# Side-chain swaps in a minibinder against a cyanobacterial Hfq-related protein

The target is an Hfq-related domain-containing protein from Cyanobacteriota, possibly a single domain of it.

Target sequence: MGSSWEWRPGDLDTSQPGVRQIQAWIREQLPLSVQLLNGSSVTGRPLWVDACFLALESEPGTPSLLINRDAIAMLRPLA

The binder is a 70-residue minibinder that starts as: SEEAEIRRNARRAARAIRRLRREGILGVIILFVNSTVILDENGEVSVESADEARADRFLALVERFLAEEQ

In silico complex, binder last:
Amino acid sequence: MGSSWEWRPGDLDTSQPGVRQIQAWIREQLPLSVQLLNGSSVTGRPLWVDACFLALESEPGTPSLLINRDAIAMLRPLA
Amino acid sequence: SEEAEIRRNARRAARAIRRLRREGILGVIILFVNSTVILDENGEVSVESADEARADRFLALVERFLAEEQ
């Protein structure tokens, strides 16, 4: 359900290298591993990114995820 | 400070929830470093945290900001 969102990034600064990399992973539909500062981690395909959040696609029947970007410790492609 | 961080994140959560509700997107989990905000399939908001007092404060602020941003 979250995979078809028409979410537009509002105040996103695309000149930042980290933002361009995330946008490239979104275009490639590359699954990511997201490690949070609290020590937990999640995986999923990135749908969109804005100034505050990274959205990950969930499996059917599970909730969609929005991850506060300040909570991310590490972001890596799985492949 | 912890109070400033909770307040800032509650505002960010409220803005995201308002947009999600407006677009009819429900069943969303919003992850912060120390708390999880849940917008369930009925459009209702809850917060989970290892620290129950933080969860209560965070939820109170989210609800407050949602009420202020008609």

The target's site centers on the strand from Ser64 to Asn68, with Leu37, Asn38, Phe53, Pro63, Asp70 and Ala71 around it. Binder residues 27 to 31 pair with this strand, while the following loop and the binder's first helix make further contacts.

All structures and binding effects here are computed estimates, and none has been tested by experiment. Each step makes a swap in the working design, the best so far, and only improvements are carried forward.

## Val33→Gln

Binder loop residue Val33 touches the target's Leu37 and Ala71, and its backbone hydrogen-bonds to Asn38. What does glutamine do here?

It is predicted to diminish binding. Those contacts persist, and binder Arg12 gains a hydrogen bond to target Asn68, so the contacts do not explain the result. A polar amide may suit these nonpolar neighbors poorly.

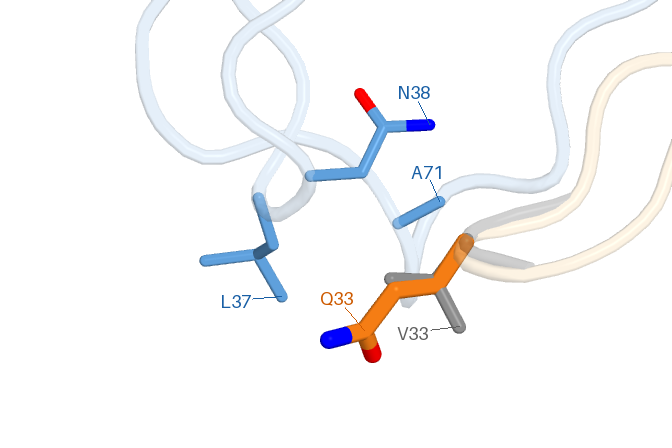
Val33→Gln, with the old side chain in gray, the new one in orange, and target Leu37, Asn38 and Ala71 in blue. These views use one predicted model apiece and draw its polar contacts as dashes; the description keeps to bonds found in a majority of the models.

## Leu31→Phe

In the binder's strand, Leu31 rests against target Ile67 and forms backbone hydrogen bonds with Leu66 and Asn68. How does phenylalanine compare?

The swap is predicted to be tolerated, with no clear gain, so leucine stays. The ring also reaches target Leu36, Val42 and Leu65, but binder Val33 loses its hydrogen bond to target Asn38. These changes may cancel out.

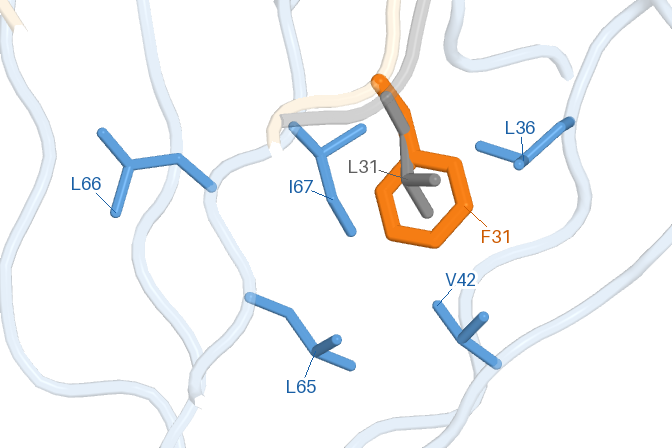
Leu31→Phe with target Leu36, Val42, Leu65, Leu66 and Ile67.

## Phe32→Ile

Just past the strand, binder Phe32 lies against the target's Phe53 and Asn68. What happens with isoleucine?

This design is predicted to bind far more weakly. Its placement on the target is too uncertain to describe new contacts. Losing the aromatic contact with Phe53 is a plausible cause.

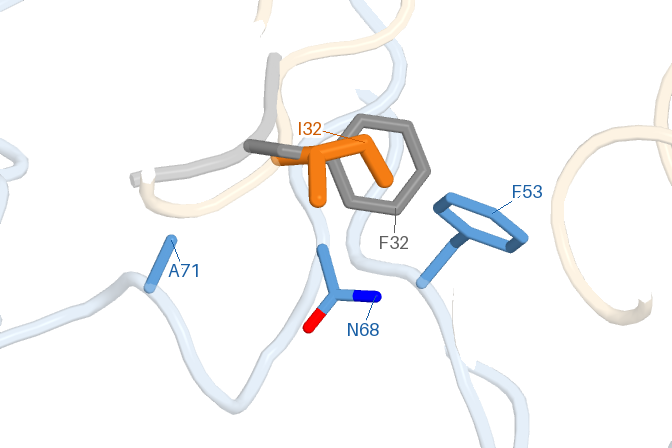
Phe32→Ile with target Phe53, Asn68 and Ala71.

## Leu31→Trp

Binder Leu31 meets target Ile67 with its side chain, and Leu66 and Asn68 with its backbone. How does tryptophan fare?

It is computed to be strongly unfavorable. Trp31 keeps those contacts and adds target Leu36, but binder Ile29 loses touch with target Leu65. Since phenylalanine is tolerated, the larger double ring may exceed the available room and disturb neighboring packing.

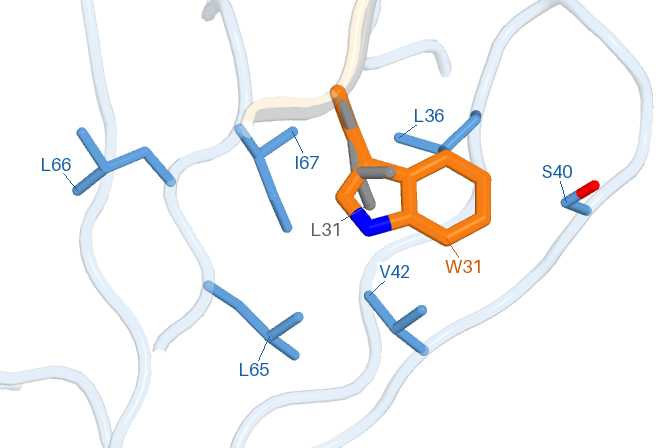
Leu31→Trp with target Leu36, Ser40, Val42, Leu65, Leu66 and Ile67.

## Ile29→Val

Binder strand residue Ile29 contacts target Pro63 and Leu65, and its backbone pairs with Ser64 and Leu66. Does trimming it to valine matter?

The change is predicted to be neutral and is not kept. Valine makes the same contacts, suggesting that isoleucine's extra carbon contributes little.

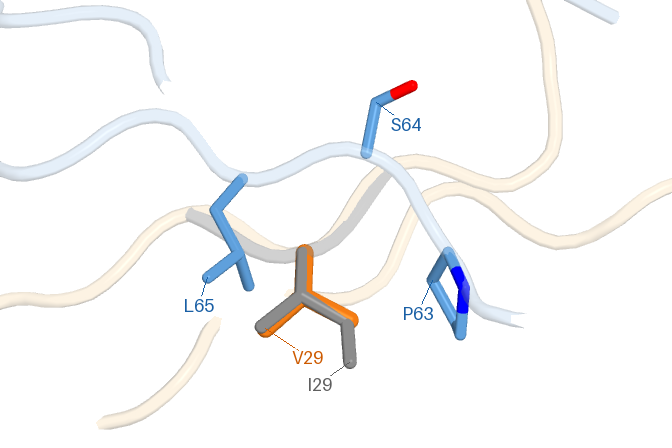
Ile29→Val beside target Pro63, Ser64 and Leu65.

## Ala16→Tyr

From the binder's first helix, Ala16 touches target Phe53. What follows when it becomes a much larger tyrosine?

The design is predicted to bind worse. Tyr16 keeps Phe53, reaches target Trp7, Trp48 and Cys52, and contacts and hydrogen-bonds to Asp50. Binder Val28 also meets target Leu66. These gains do not explain the outcome, though crowding or partial burial of Asp50 might.

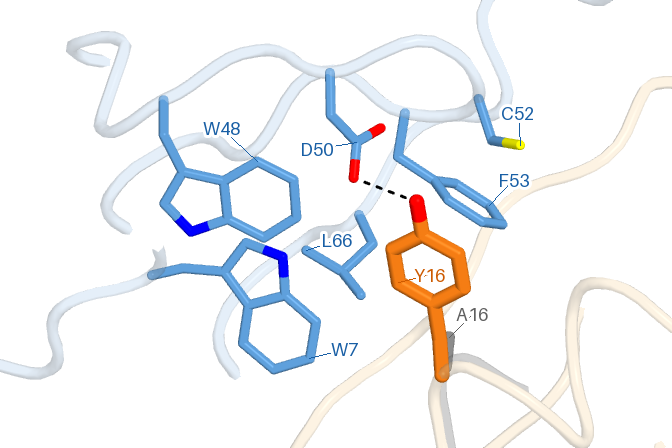
Ala16→Tyr with target Trp7, Trp48, Asp50, Cys52 and Phe53.

## Val28→Tyr

Val28, in the binder's strand, sits against target Ser64. How does this position respond to tyrosine?

The swap is predicted to be damaging. Tyr28 extends to target Leu65 and Leu66, and binder Glu23 meets target Trp5, but binder Gly27 loses its backbone hydrogen bond with Ser64. Compact, strand-favoring valine may support the pairing better than a bulky ring.

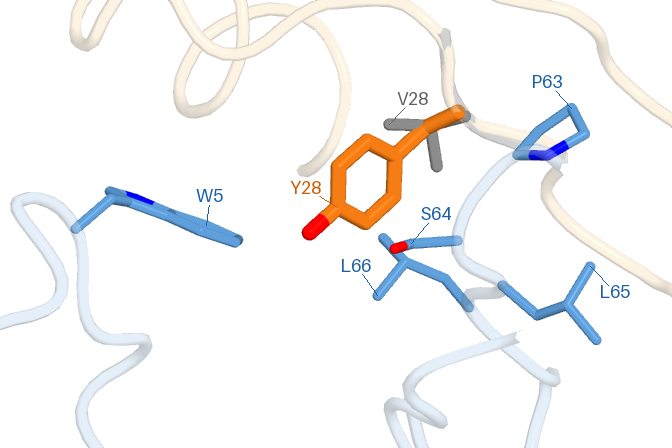
Val28→Tyr with target Trp5, Ser64, Leu65 and Leu66.

## Phe32→Arg

Binder Phe32 contacts target Phe53 and Asn68. Arginine can also stack against aromatic rings, so what does it do here?

It is predicted to diminish binding sharply, and no reliable bound arrangement emerges. A flexible, charged chain is probably a poor substitute for a rigid, nonpolar ring at this spot.

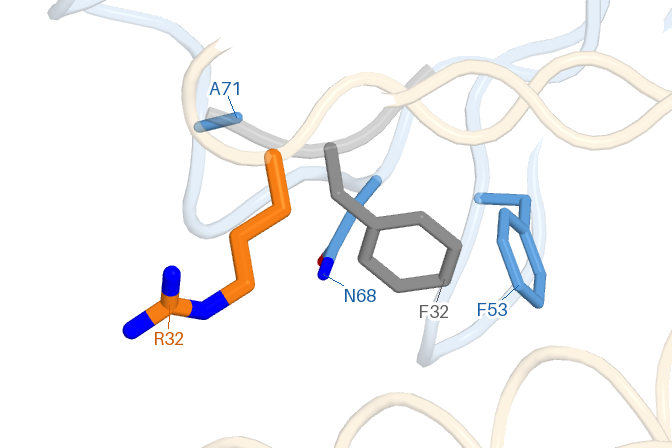
Phe32→Arg near target Phe53, Asn68 and Ala71.

## Val33→Tyr

Binder Val33 touches both Leu37 and Ala71 on the target and hydrogen-bonds to Asn38. What if it becomes tyrosine?

The result is computed to be highly unfavorable. Tyr33 retains Leu37 and the backbone hydrogen bond but loses Ala71. The ring may be too long to settle where valine does.

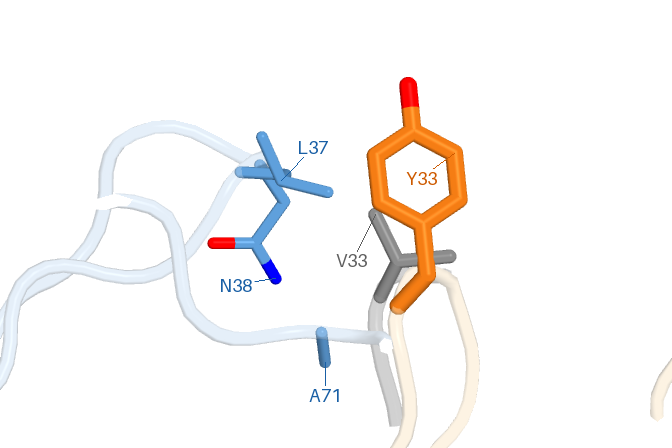
Val33→Tyr with target Leu37, Asn38 and Ala71.

## Val33→Trp

And what of tryptophan in place of binder Val33, next to target Leu37, Asn38 and Ala71?

This variant is predicted to bind more weakly than the working design. Trp33 keeps Ala71 and the hydrogen bond to Asn38 but gives up Leu37. Neither aromatic residue touches both nonpolar partners, which suggests that a compact shape matters, although size alone cannot explain tyrosine's larger penalty.

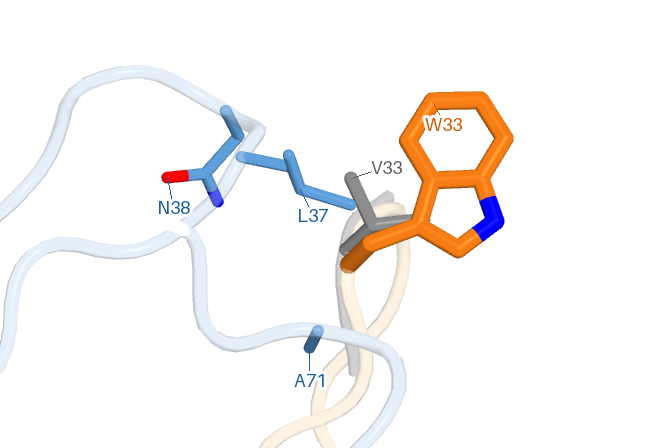
Val33→Trp with target Leu37, Asn38 and Ala71.

## Ile30→Leu

Within the binder's strand, Ile30 leans on target Phe53 and Leu66. Does its isomer leucine behave differently?

Leucine is predicted to be severely damaging. It still touches Phe53 but no longer Leu66. Size and hydrophobicity hardly change, so the position of the side chain's branch probably governs the fit.

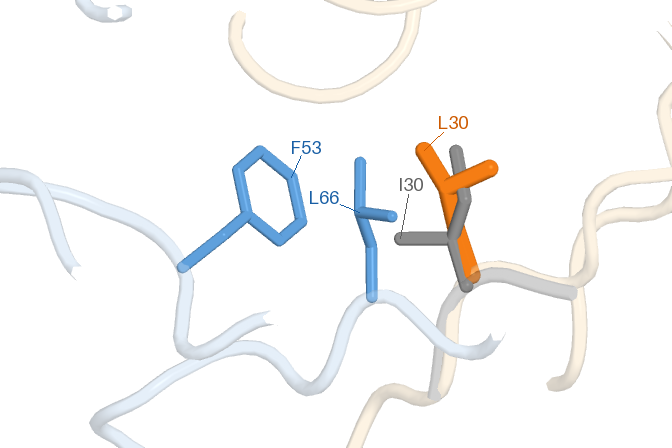
Ile30→Leu beside target Phe53 and Leu66.

## Leu20→Met

Leu20, in the binder's first helix, contacts target Trp5 and Trp7. What difference does methionine make?

Predicted binding is about unchanged, so leucine remains. Met20 leaves both tryptophans and only grazes target Leu66, which binder Val28 now contacts. Binder Arg19 trades target Trp7 for a salt bridge with Asp50. The tryptophan contacts therefore seem replaceable.

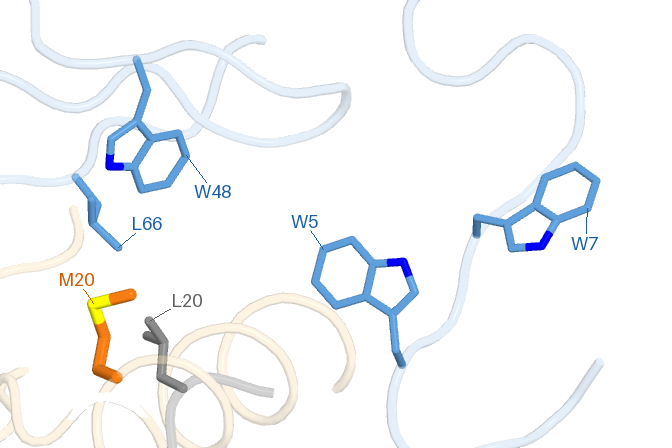
Leu20→Met with target Trp5, Trp7, Trp48 and Leu66.

## Val28→Phe

Binder Val28 touches target Ser64. How does phenylalanine, which lacks tyrosine's hydroxyl, do in its place?

It too is predicted to diminish binding. Phe28 adds target Leu65 and Leu66 with no hydrogen bond lost, so the contacts offer no explanation. Ring bulk or the loss of valine's branching, common to both swaps, may be responsible.

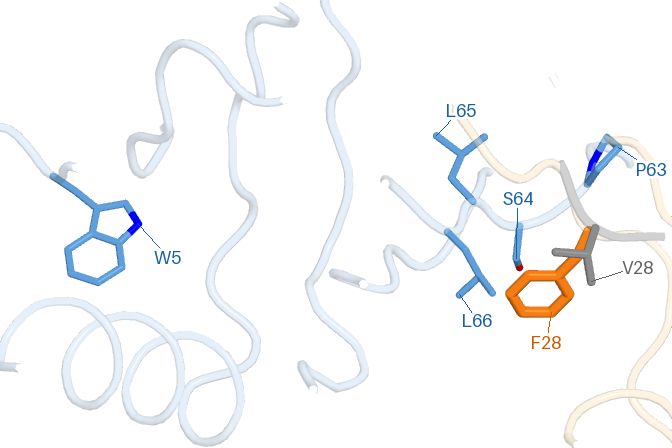
Val28→Phe with target Ser64, Leu65 and Leu66.

## Ile30→Phe

Binder Ile30 lies against target Phe53 and Leu66. What does an aromatic ring do here?

Phenylalanine is computed to be unfavorable, although it touches both residues. Together with the leucine result, this suggests that isoleucine's particular shape matters beyond which partners it reaches.

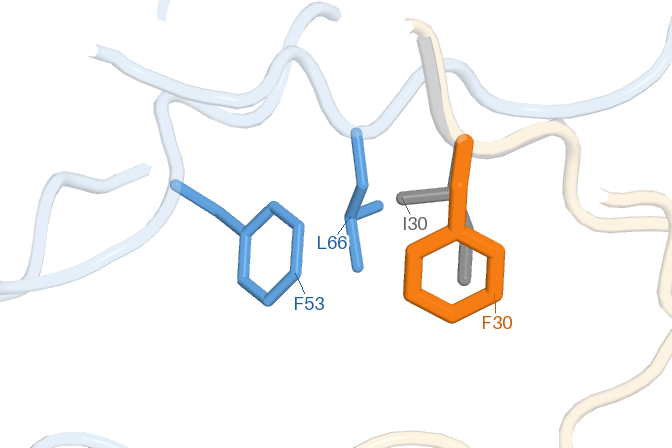
Ile30→Phe beside target Phe53 and Leu66.

## Phe32→Tyr

The ring of binder Phe32 meets target Phe53 and Asn68. What is the effect of adding a hydroxyl?

The design is predicted to bind far worse. Tyr32 keeps both partners, but contacts shift elsewhere. Binder Arg12 loses target Cys52, and binder Gly27 loses its hydrogen bond with target Ser64. Binder Arg19 exchanges target Trp7 for a salt bridge to Asp50, while binder Leu20 gains target Leu66. The site may have no good place for a hydroxyl, forcing the binder to adjust.

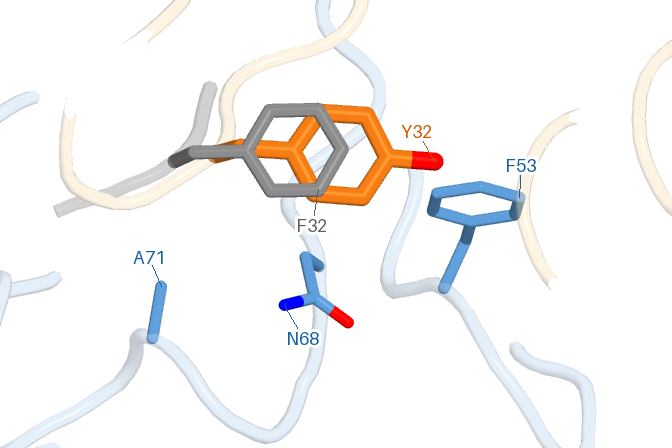
Phe32→Tyr near target Phe53, Asn68 and Ala71.

## Ile29→Leu

Binder Ile29 rests on target Pro63 and Leu65, with backbone hydrogen bonds to Ser64 and Leu66. How does leucine fare at this position?

It is predicted to boost binding, and Leu29 enters the working design. Its partners are unchanged, so they do not explain the gain. Branching farther from the backbone than isoleucine or valine may let it fit more snugly.

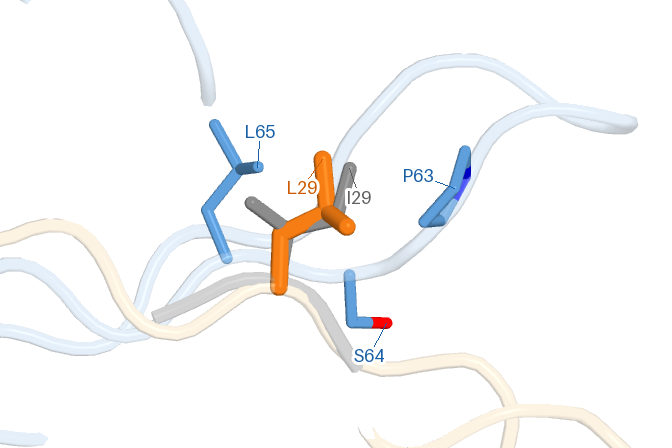
Ile29→Leu beside target Pro63, Ser64 and Leu65.

## Gly27→Asn

In the working design, now carrying Leu29, strand residue Gly27 forms only a backbone hydrogen bond with target Ser64. What happens with asparagine?

The design is predicted to bind more tightly, and the swap is kept. Asn27 preserves the hydrogen bond and adds contact with target Pro63. That contact, perhaps with a less flexible backbone, may steady this end of the strand.

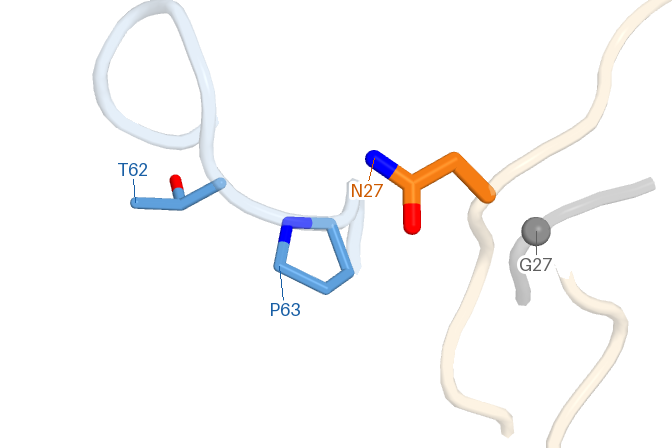
Gly27→Asn beside target Thr62 and Pro63.

## Gly27→Asn + Ile29→Leu

The best design overall carries both swaps. It is predicted to bind far better than the starting design, and its interface is modeled with confidence.

Final sequence: SEEAEIRRNARRAARAIRRLRREGILNVLILFVNSTVILDENGEVSVESADEARADRFLALVERFLAEEQ

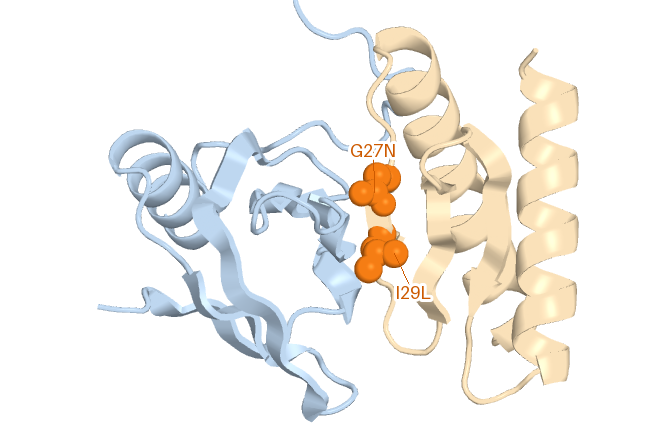
The final complex, with the target in pale blue, the binder in pale orange, and the side chains from Gly27→Asn + Ile29→Leu as orange spheres.

## What this target wants from a binder

The predictions favor a binder strand whose residues 27, 29 and 31 form backbone hydrogen bonds with target Ser64, Leu66 and Asn68. Among the side chains tried, they favor asparagine at 27 beside target Pro63, leucine at 29 against Pro63 and Leu65, and isoleucine at 30 against Phe53 and Leu66. Valine is preferred at binder position 28, while 31 accepts leucine or phenylalanine.

In the binder's loop, they strongly favor phenylalanine at 32 against target Phe53 and Asn68, and prefer small, nonpolar valine at 33 against Leu37 and Ala71. From the helix, binder Ala16 touches target Phe53, and binder Arg12 forms a salt bridge with target Asp70, though no step tests that arginine. Contacts with target Trp5 and Trp7 are absent from the final model and appear dispensable.

The predictions argue against replacing binder Ile30 or Phe32, even with close relatives. They also disfavor tyrosine at 16, aromatic rings at 28 and 33, tryptophan at 31 and glutamine at 33. Against this target, a side chain's shape seems a better guide to predicted binding than how many residues it touches.